# Substitutions in a nanobody designed against spermine/spermidine acetyltransferase

The target is a bacterial spermine/spermidine acetyltransferase.

Target sequence: MYKYREATENDFNEICSLIKSREEMFLVYPKGNYPLTVAQITELSKERMELTVAVDEFGIVGFANIYDYNENEYVFIGNVIIEKQYRGKGLGKEIVSYMLEKAFVKYGLCEVRISVFSENIPALLLYSNFGFTPYALEERKNHEGRRVALIHMKMENNRLKGILLASRKK

Starting nanobody, numbered sequentially along the chain: QVQLQESGGGLVQAGGSLRLSCAASGYTSNIFTMGWYRQAPGKEREFVAAIFYAGTINYADSVKGRFTISRDNAKNTVYLQMNSLKPEDTAVYYCAAIVTGGSLSEYWGQGTQVTVSS

In silico complex, binder last:
């Protein structure tokens, strides 16, 4: 079972090691440059909220954060990174769940958004199975210059009888 | 695809305690949230407590400190420990689940009566 906690500066080197290729970097942090560096994570930490690591007995195996916070409306989950050897074992579902719950409960938001590249089939399927639905598409070029879609997806706290209600915010 | 079976309701004196149980069966791996709602006669159904897949817990303000929600993952069962019960807690208590898998679906139990006498 994984444990989740806020990232600290002491974690940044380990977080950087989660990304093993230029392709992976594009999929999870396209504005950055491979290799991911402590300097880049430090800059990211100034712009993002709820920097979160997933940890097991051997170290950090996952990372995510939230950004583009719009009070009483929505937030984005971003930079979802899973150690390669831990993929396909449910960690993605756990991390996304953890960040979703934080947005709905701690921040009381009505909507959570996530963006995914068309080439990232496992993530696209994960988010779709969660109940995220597309609302917009943008054209981008991948690390090789080929056309890809950036798919913007959202999940609403549908207010179905209040089941997903989070703490109210002023 | 998900069935919810409630138990533990009944009659109790004010100040007393009850524990409700809700067992889930079927395709339980896609449950995102399980929780409790209640409906008193002539009132709208209201949120009581919920526990989420990753372990986050949320309570209605009216029950904080008196009610505790917990989960036994091995049994796919959620519990509501209700302490310091008041006549205002009298209601039919419904278990509910939110299930993922393409779109959000909600499932409800049949409800169990809790009556708190003064």

All structures are computer models, and the binding outcomes drawn from them are predictions, not measurements.

1. Phe52Leu, Gly101Pro and Glu106Phe together are a large predicted loss for binding. In the starting design, CDR2 Phe52 packs on target Glu101 and Val105, CDR3 Gly101 shares a backbone hydrogen bond with target Asn129, and Glu106 grazes target Leu160 and Ile163. Proline lacks a backbone NH and could disturb that bond, but the candidate has no reliable pose in which to check.

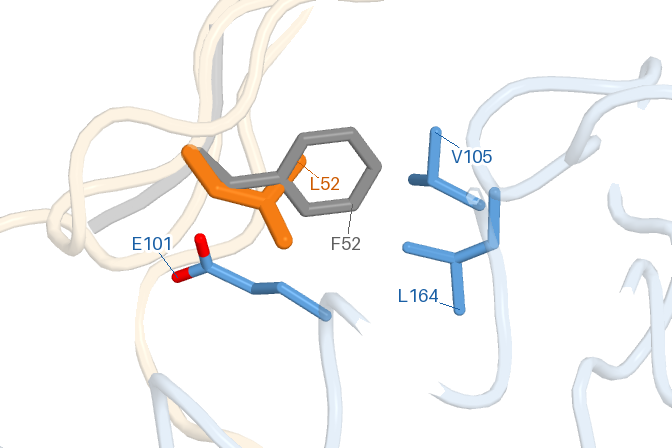
Phe52Leu overlaid on the earlier pose near target Glu101, Val105 and Leu164, with the old side chain gray, the new one orange and target residues blue. Only one of the repeated predictions is pictured each time, with dashes for its possible hydrogen bonds; the discussion ignores those that don't recur across predictions.

2. The binder with Phe52Leu alone should bind less avidly than the incumbent, which is still the starting design. The model cannot place it confidently. Leucine keeps the hydrophobic character, so the broad ring may be what suits the helical surface at target Glu101 and Val105.

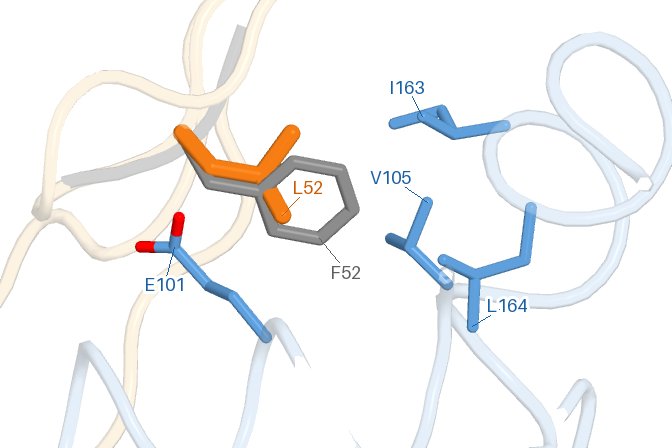
Phe52Leu with target Glu101, Val105, Ile163 and Leu164.

3. Carrying Tyr53Leu, the modeled complex appears less stable than the incumbent. CDR2 Tyr53 lies against target Lys93, Glu94 and Ser97, and its backbone hydrogen-bonds to target Glu101. Leucine may cover this helix less well, although its own contacts are unresolved.

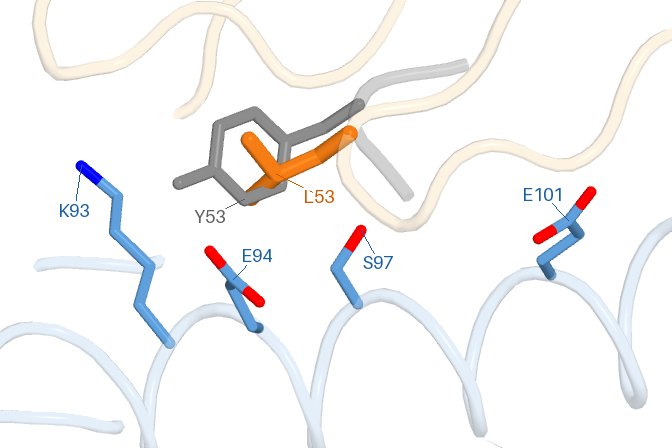
Tyr53Leu with target Lys93, Glu94, Ser97 and Glu101.

4. The binder bearing Thr33Asp, Ala54Ser and Gly101Arg is predicted to stick far worse than the incumbent. CDR1 Thr33 only brushes target Leu164, while CDR2 Ala54 packs on target Ser97 and Tyr98 and bonds through its backbone to target Glu101. A charge beside a leucine could be costly, as could arginine in place of the flexible glycine. No dependable pose emerges, and the effects cannot be separated.

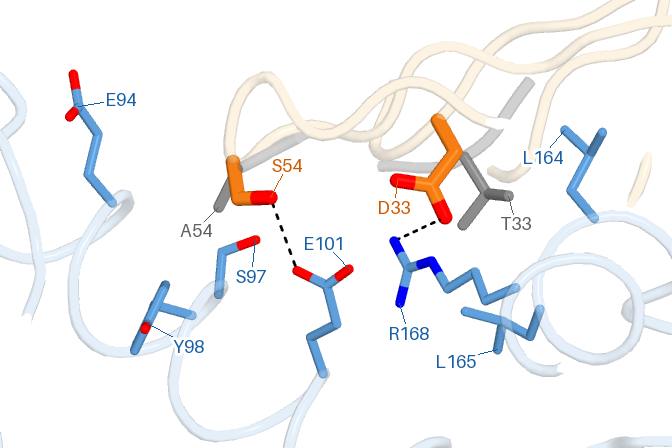
Ala54Ser and Thr33Asp with target Glu94, Ser97, Tyr98, Glu101, Leu164, Leu165 and Arg168.

5. Ser29Phe, Tyr53Ile and Ala54Ser together are a large predicted gain for binding. CDR1 Phe29 keeps the serine's backbone hydrogen bond to target Lys93 and adds packing on target Lys93, Asn129 and Phe130. Ile53 retains only the tyrosine's packing on target Lys93. Ser54 still rests on target Tyr98 and now bonds to target Glu101 through its hydroxyl instead of its backbone.

The pose also shifts. Binder Asn30 engages target Asn129 and Phe130, binder Gly102 forms a backbone bond with target Glu156, and framework Tyr37 leaves target Gly162. Added hydrophobic burial and new hydrogen bonds plausibly contribute, but no substitution can be credited alone. All three are carried forward as the new incumbent.

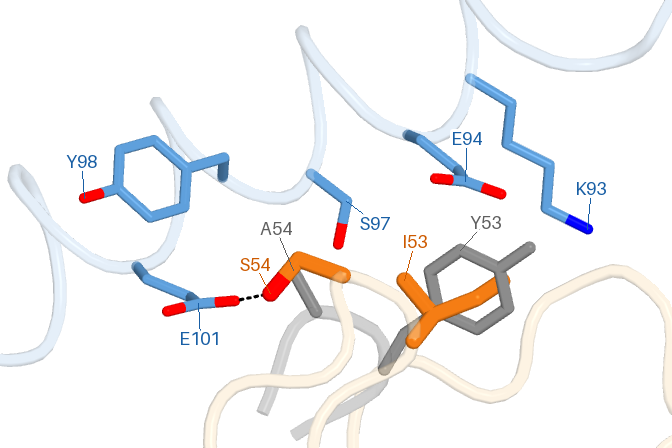
Ala54Ser and Tyr53Ile with target Lys93, Glu94, Ser97, Tyr98 and Glu101.

6. The binder with Phe32Trp should bind more avidly than the incumbent. CDR1 Phe32 packs on target Ser97, Leu100 and Glu101. Tryptophan keeps these contacts, reaches target Phe104 and Leu164, and hydrogen-bonds to the backbone and side chain of target Ser97. Its larger ring and NH donor seem well matched to a hydrophobic site with a polar edge. Nearby, binder Ile53 gains packing on target Phe130 as binder Asn30 loses it. Trp32 joins the incumbent.

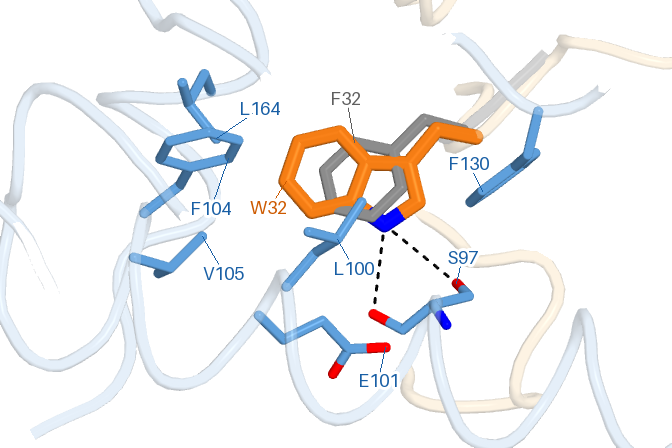
Phe32Trp with target Ser97, Leu100, Glu101, Phe104, Val105, Phe130 and Leu164.

7. Carrying Gly35Ile, Gly101Tyr and Leu104Tyr, the predicted complex appears far less stable than the incumbent. CDR1 Gly35 has no persistent target contact, and Gly101 now only skims target Phe130, Gly131 and Met155. CDR3 Leu104 packs on target Phe104, Met155 and Asn157 and shares a backbone bond with target Glu156. Each replacement adds bulk that may crowd the interface or the nanobody itself, but the binding mode is too uncertain to tell.

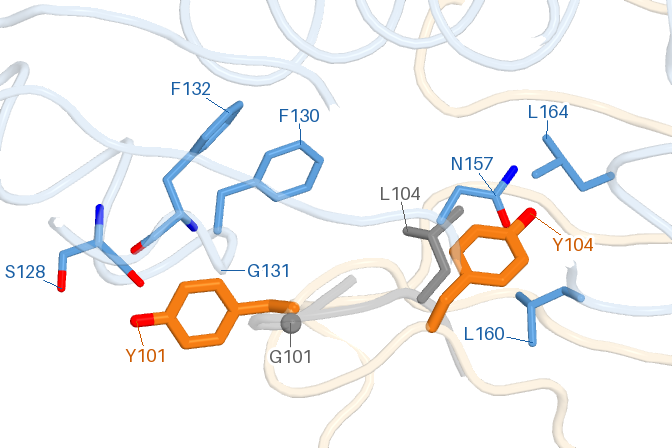
Leu104Tyr and Gly101Tyr overlaid on the earlier pose, with target Ser128, Phe130, Gly131, Phe132, Asn157, Leu160 and Leu164.

8. The binder bearing Thr33Gln is expected to stick about as well as the incumbent. Thr33 makes no lasting contact here, and the longer glutamine just reaches target Leu164 and Leu165. Binder Asn30 trades its bond to the target Phe130 backbone for packing, and binder Ser103 slips off target Glu156. Position 33 appears peripheral, and threonine stays.

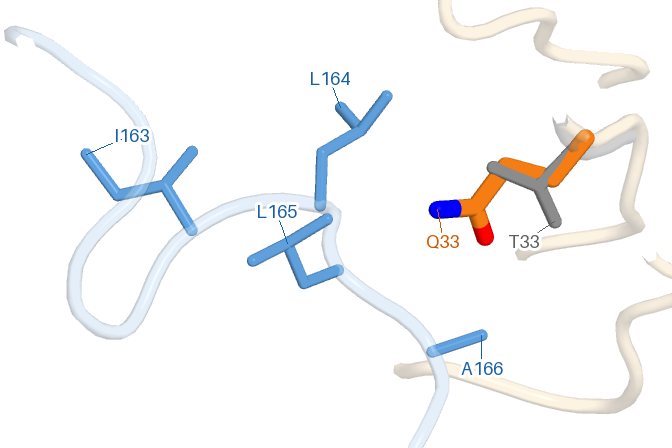
Thr33Gln with target Ile163, Leu164, Leu165 and Ala166.

9. Ser105Tyr is a predicted loss for binding. CDR3 Ser105 lightly touches target Leu160, whereas tyrosine finds no steady partner. Binder Ser103 gains a bond to the target Glu156 backbone, but binder Phe29 loses its packing on target Phe130 and binder Asn30 its bond to that residue. The cost may therefore be indirect, arising from a looser CDR1 grip.

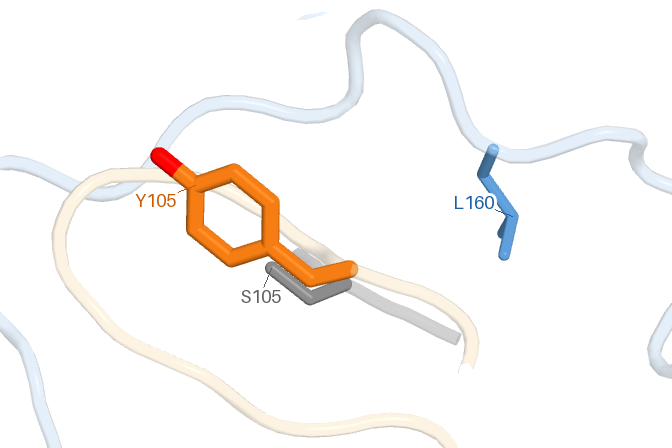
Ser105Tyr with target Leu160.

10. The binder with Ser103Gly should bind less avidly than the incumbent. CDR3 Ser103 packs on target Glu156, while glycine makes only glancing contact with target Met155 and Glu156. Candidate 8 loses the same packing without evident cost, so added loop flexibility may also matter.

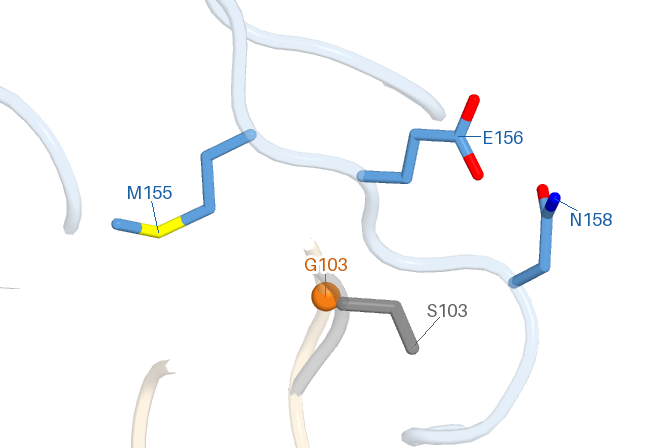
Ser103Gly with target Met155, Glu156 and Asn158.

11. Carrying Gly102Glu, the modeled complex appears about as stable as the incumbent. CDR3 Gly102 forms backbone bonds with target Gly131 and Glu156. Glutamate keeps only the latter but packs on target Thr133, and binder Ala50 and Ala96 gain contact with target Leu164. These changes seem to cancel, and glycine is retained.

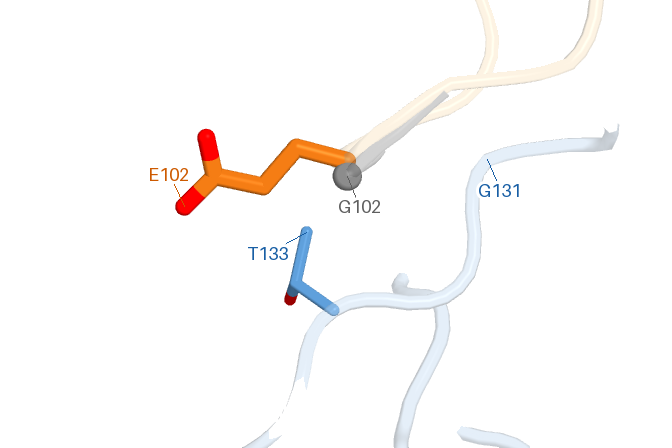
Gly102Glu with target Gly131 and Thr133.

12. The binder bearing Phe52Asn, Ile53Tyr and Leu104Met is predicted to stick far worse than the incumbent. The substitutions remove the ring lying on target Glu101, the isoleucine against target Lys93, Ser97 and Phe130, and the leucine beside target Phe104 and Met155. The candidate adopts no convincing pose. Losing Phe52 is a plausible contributor given candidate 2, but the other changes may share the cost.

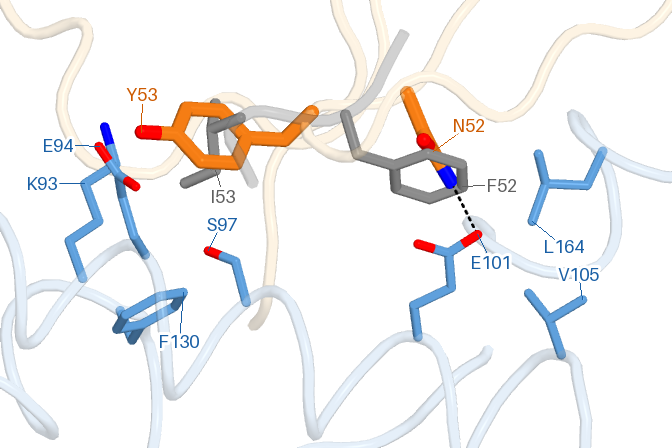
Ile53Tyr and Phe52Asn with target Lys93, Glu94, Ser97, Glu101, Val105, Phe130 and Leu164.

13. Gly102Pro, Ser103Gly and Glu106His together are a predicted loss for binding. Pro102 keeps the backbone bond with target Glu156 but not with target Gly131, and Gly103 only grazes target Glu156 and Asn158. His106 packs on target Leu160, which the glutamate merely brushed. Binder Asn30 loses its bond to target Phe130, and binder Ile53 leaves target Ser97. Ser103Gly is unfavorable alone and may account for much of the result.

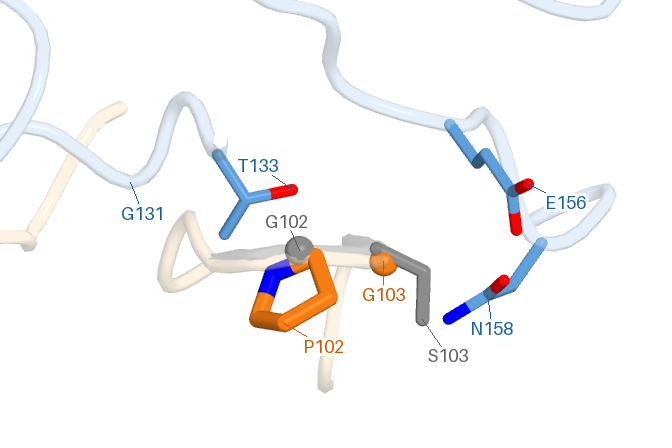
Gly102Pro and Ser103Gly with target Gly131, Thr133, Glu156 and Asn158.

14. The binder with Phe52Ile, Asn58Ala and Thr100Val should bind far less avidly than the incumbent. CDR2 Asn58 has no regular target contact, but CDR3 Thr100 packs on target Phe130 and Met155 and hydrogen-bonds to the Phe130 backbone. Valine has a similar shape without the hydroxyl. Losing that bond and the Phe52 ring could both matter, though the new contacts cannot be determined.

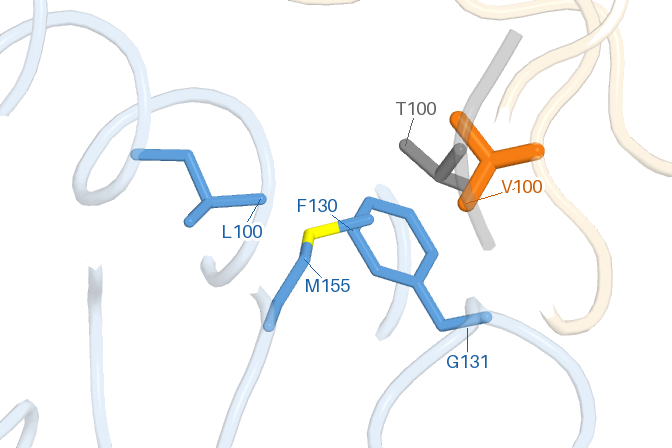
Thr100Val with target Leu100, Phe130, Gly131 and Met155.

15. Carrying Thr56Lys, Thr100Ile and Gly101Leu, the predicted complex appears far less stable than the incumbent. CDR2 Thr56 packs on and hydrogen-bonds to target Glu101. Lysine offers a complementary charge but may be too long for that geometry. The candidate also drops the Thr100 hydroxyl and adds bulk at binder position 101. Its placement is unreliable, and no single cause is isolated.

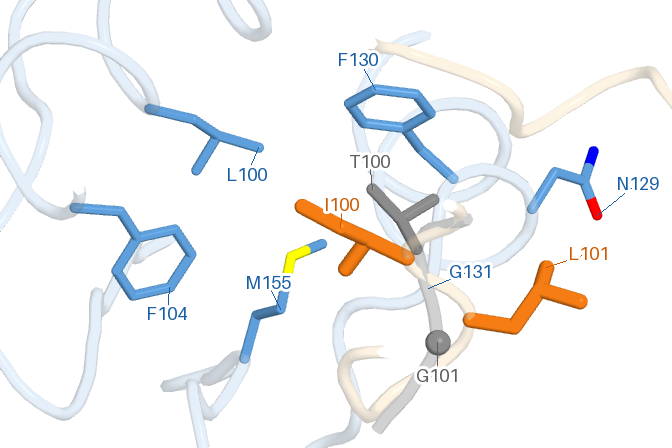
Thr100Ile and Gly101Leu overlaid on the earlier pose, with target Leu100, Phe104, Asn129, Phe130, Gly131 and Met155.

16. The binder bearing Ser54Leu is expected to stick far worse than the incumbent. Ser54 sits against target Tyr4 and Tyr98 and hydrogen-bonds to target Glu101. Leucine cannot make that side-chain bond, and the model settles on no clear pose. Since alanine fits here in the starting design, excess size is also a likely factor.

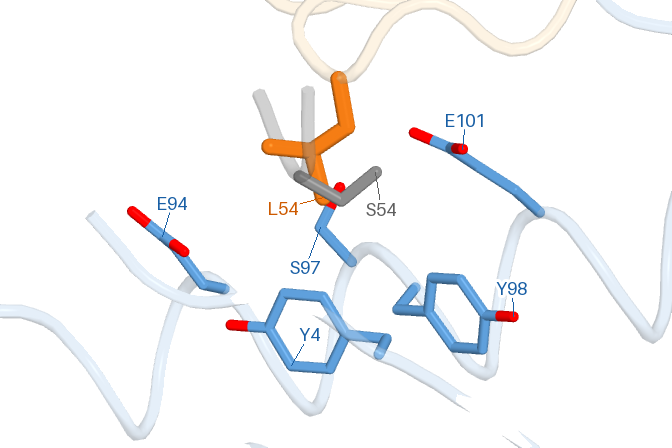
Ser54Leu with target Tyr4, Glu94, Ser97, Tyr98 and Glu101.

The best design overall is candidate 6, which carries Ser29Phe, Phe32Trp, Tyr53Ile and Ala54Ser. It is predicted to bind far better than the starting nanobody, and its interface is modeled with moderate confidence.

Final sequence: QVQLQESGGGLVQAGGSLRLSCAASGYTFNIWTMGWYRQAPGKEREFVAAIFISGTINYADSVKGRFTISRDNAKNTVYLQMNSLKPEDTAVYYCAAIVTGGSLSEYWGQGTQVTVSS

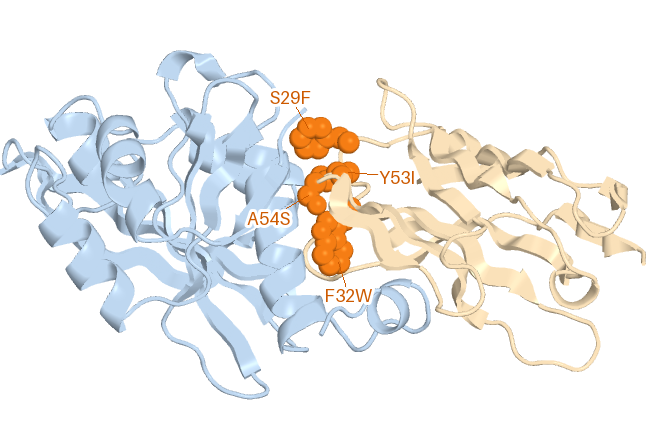
The final complex, with the target pale blue, the binder pale orange and side chains that differ from the start as orange spheres.

The predictions favor a binder that covers the target helix from Lys93 to Phe104 and the neighboring Phe130. The clearest preference is at binder position 32, for a large aromatic side chain that can also donate a hydrogen bond to target Ser97. Phe29 and Ile53 supply hydrophobic packing around target Lys93 and Phe130, though they are supported only as a set with Ser54. Around target Glu101, the models favor an aromatic ring at binder position 52 and small hydroxyl-bearing residues at 54 and 56.

In CDR3, the favored arrangement has Thr100 bonded to the target Phe130 backbone, Gly102 and Leu104 paired with the target Glu156 backbone, Ser103 against that residue, and the Leu104 side chain on target Phe104 and Met155. Framework Tyr37 and Phe47 add contacts around target Ile163 and Ala166. Gln33 and Glu102 are tolerated without predicted benefit.

Taken singly, leucine at binder positions 52 or 54, glycine at 103 and tyrosine at 105 are disfavored, as is leucine at 53 in the starting design. Replacing binder Thr56, Thr100, Gly101 or Leu104 also looks risky, although those substitutions appear only in combinations.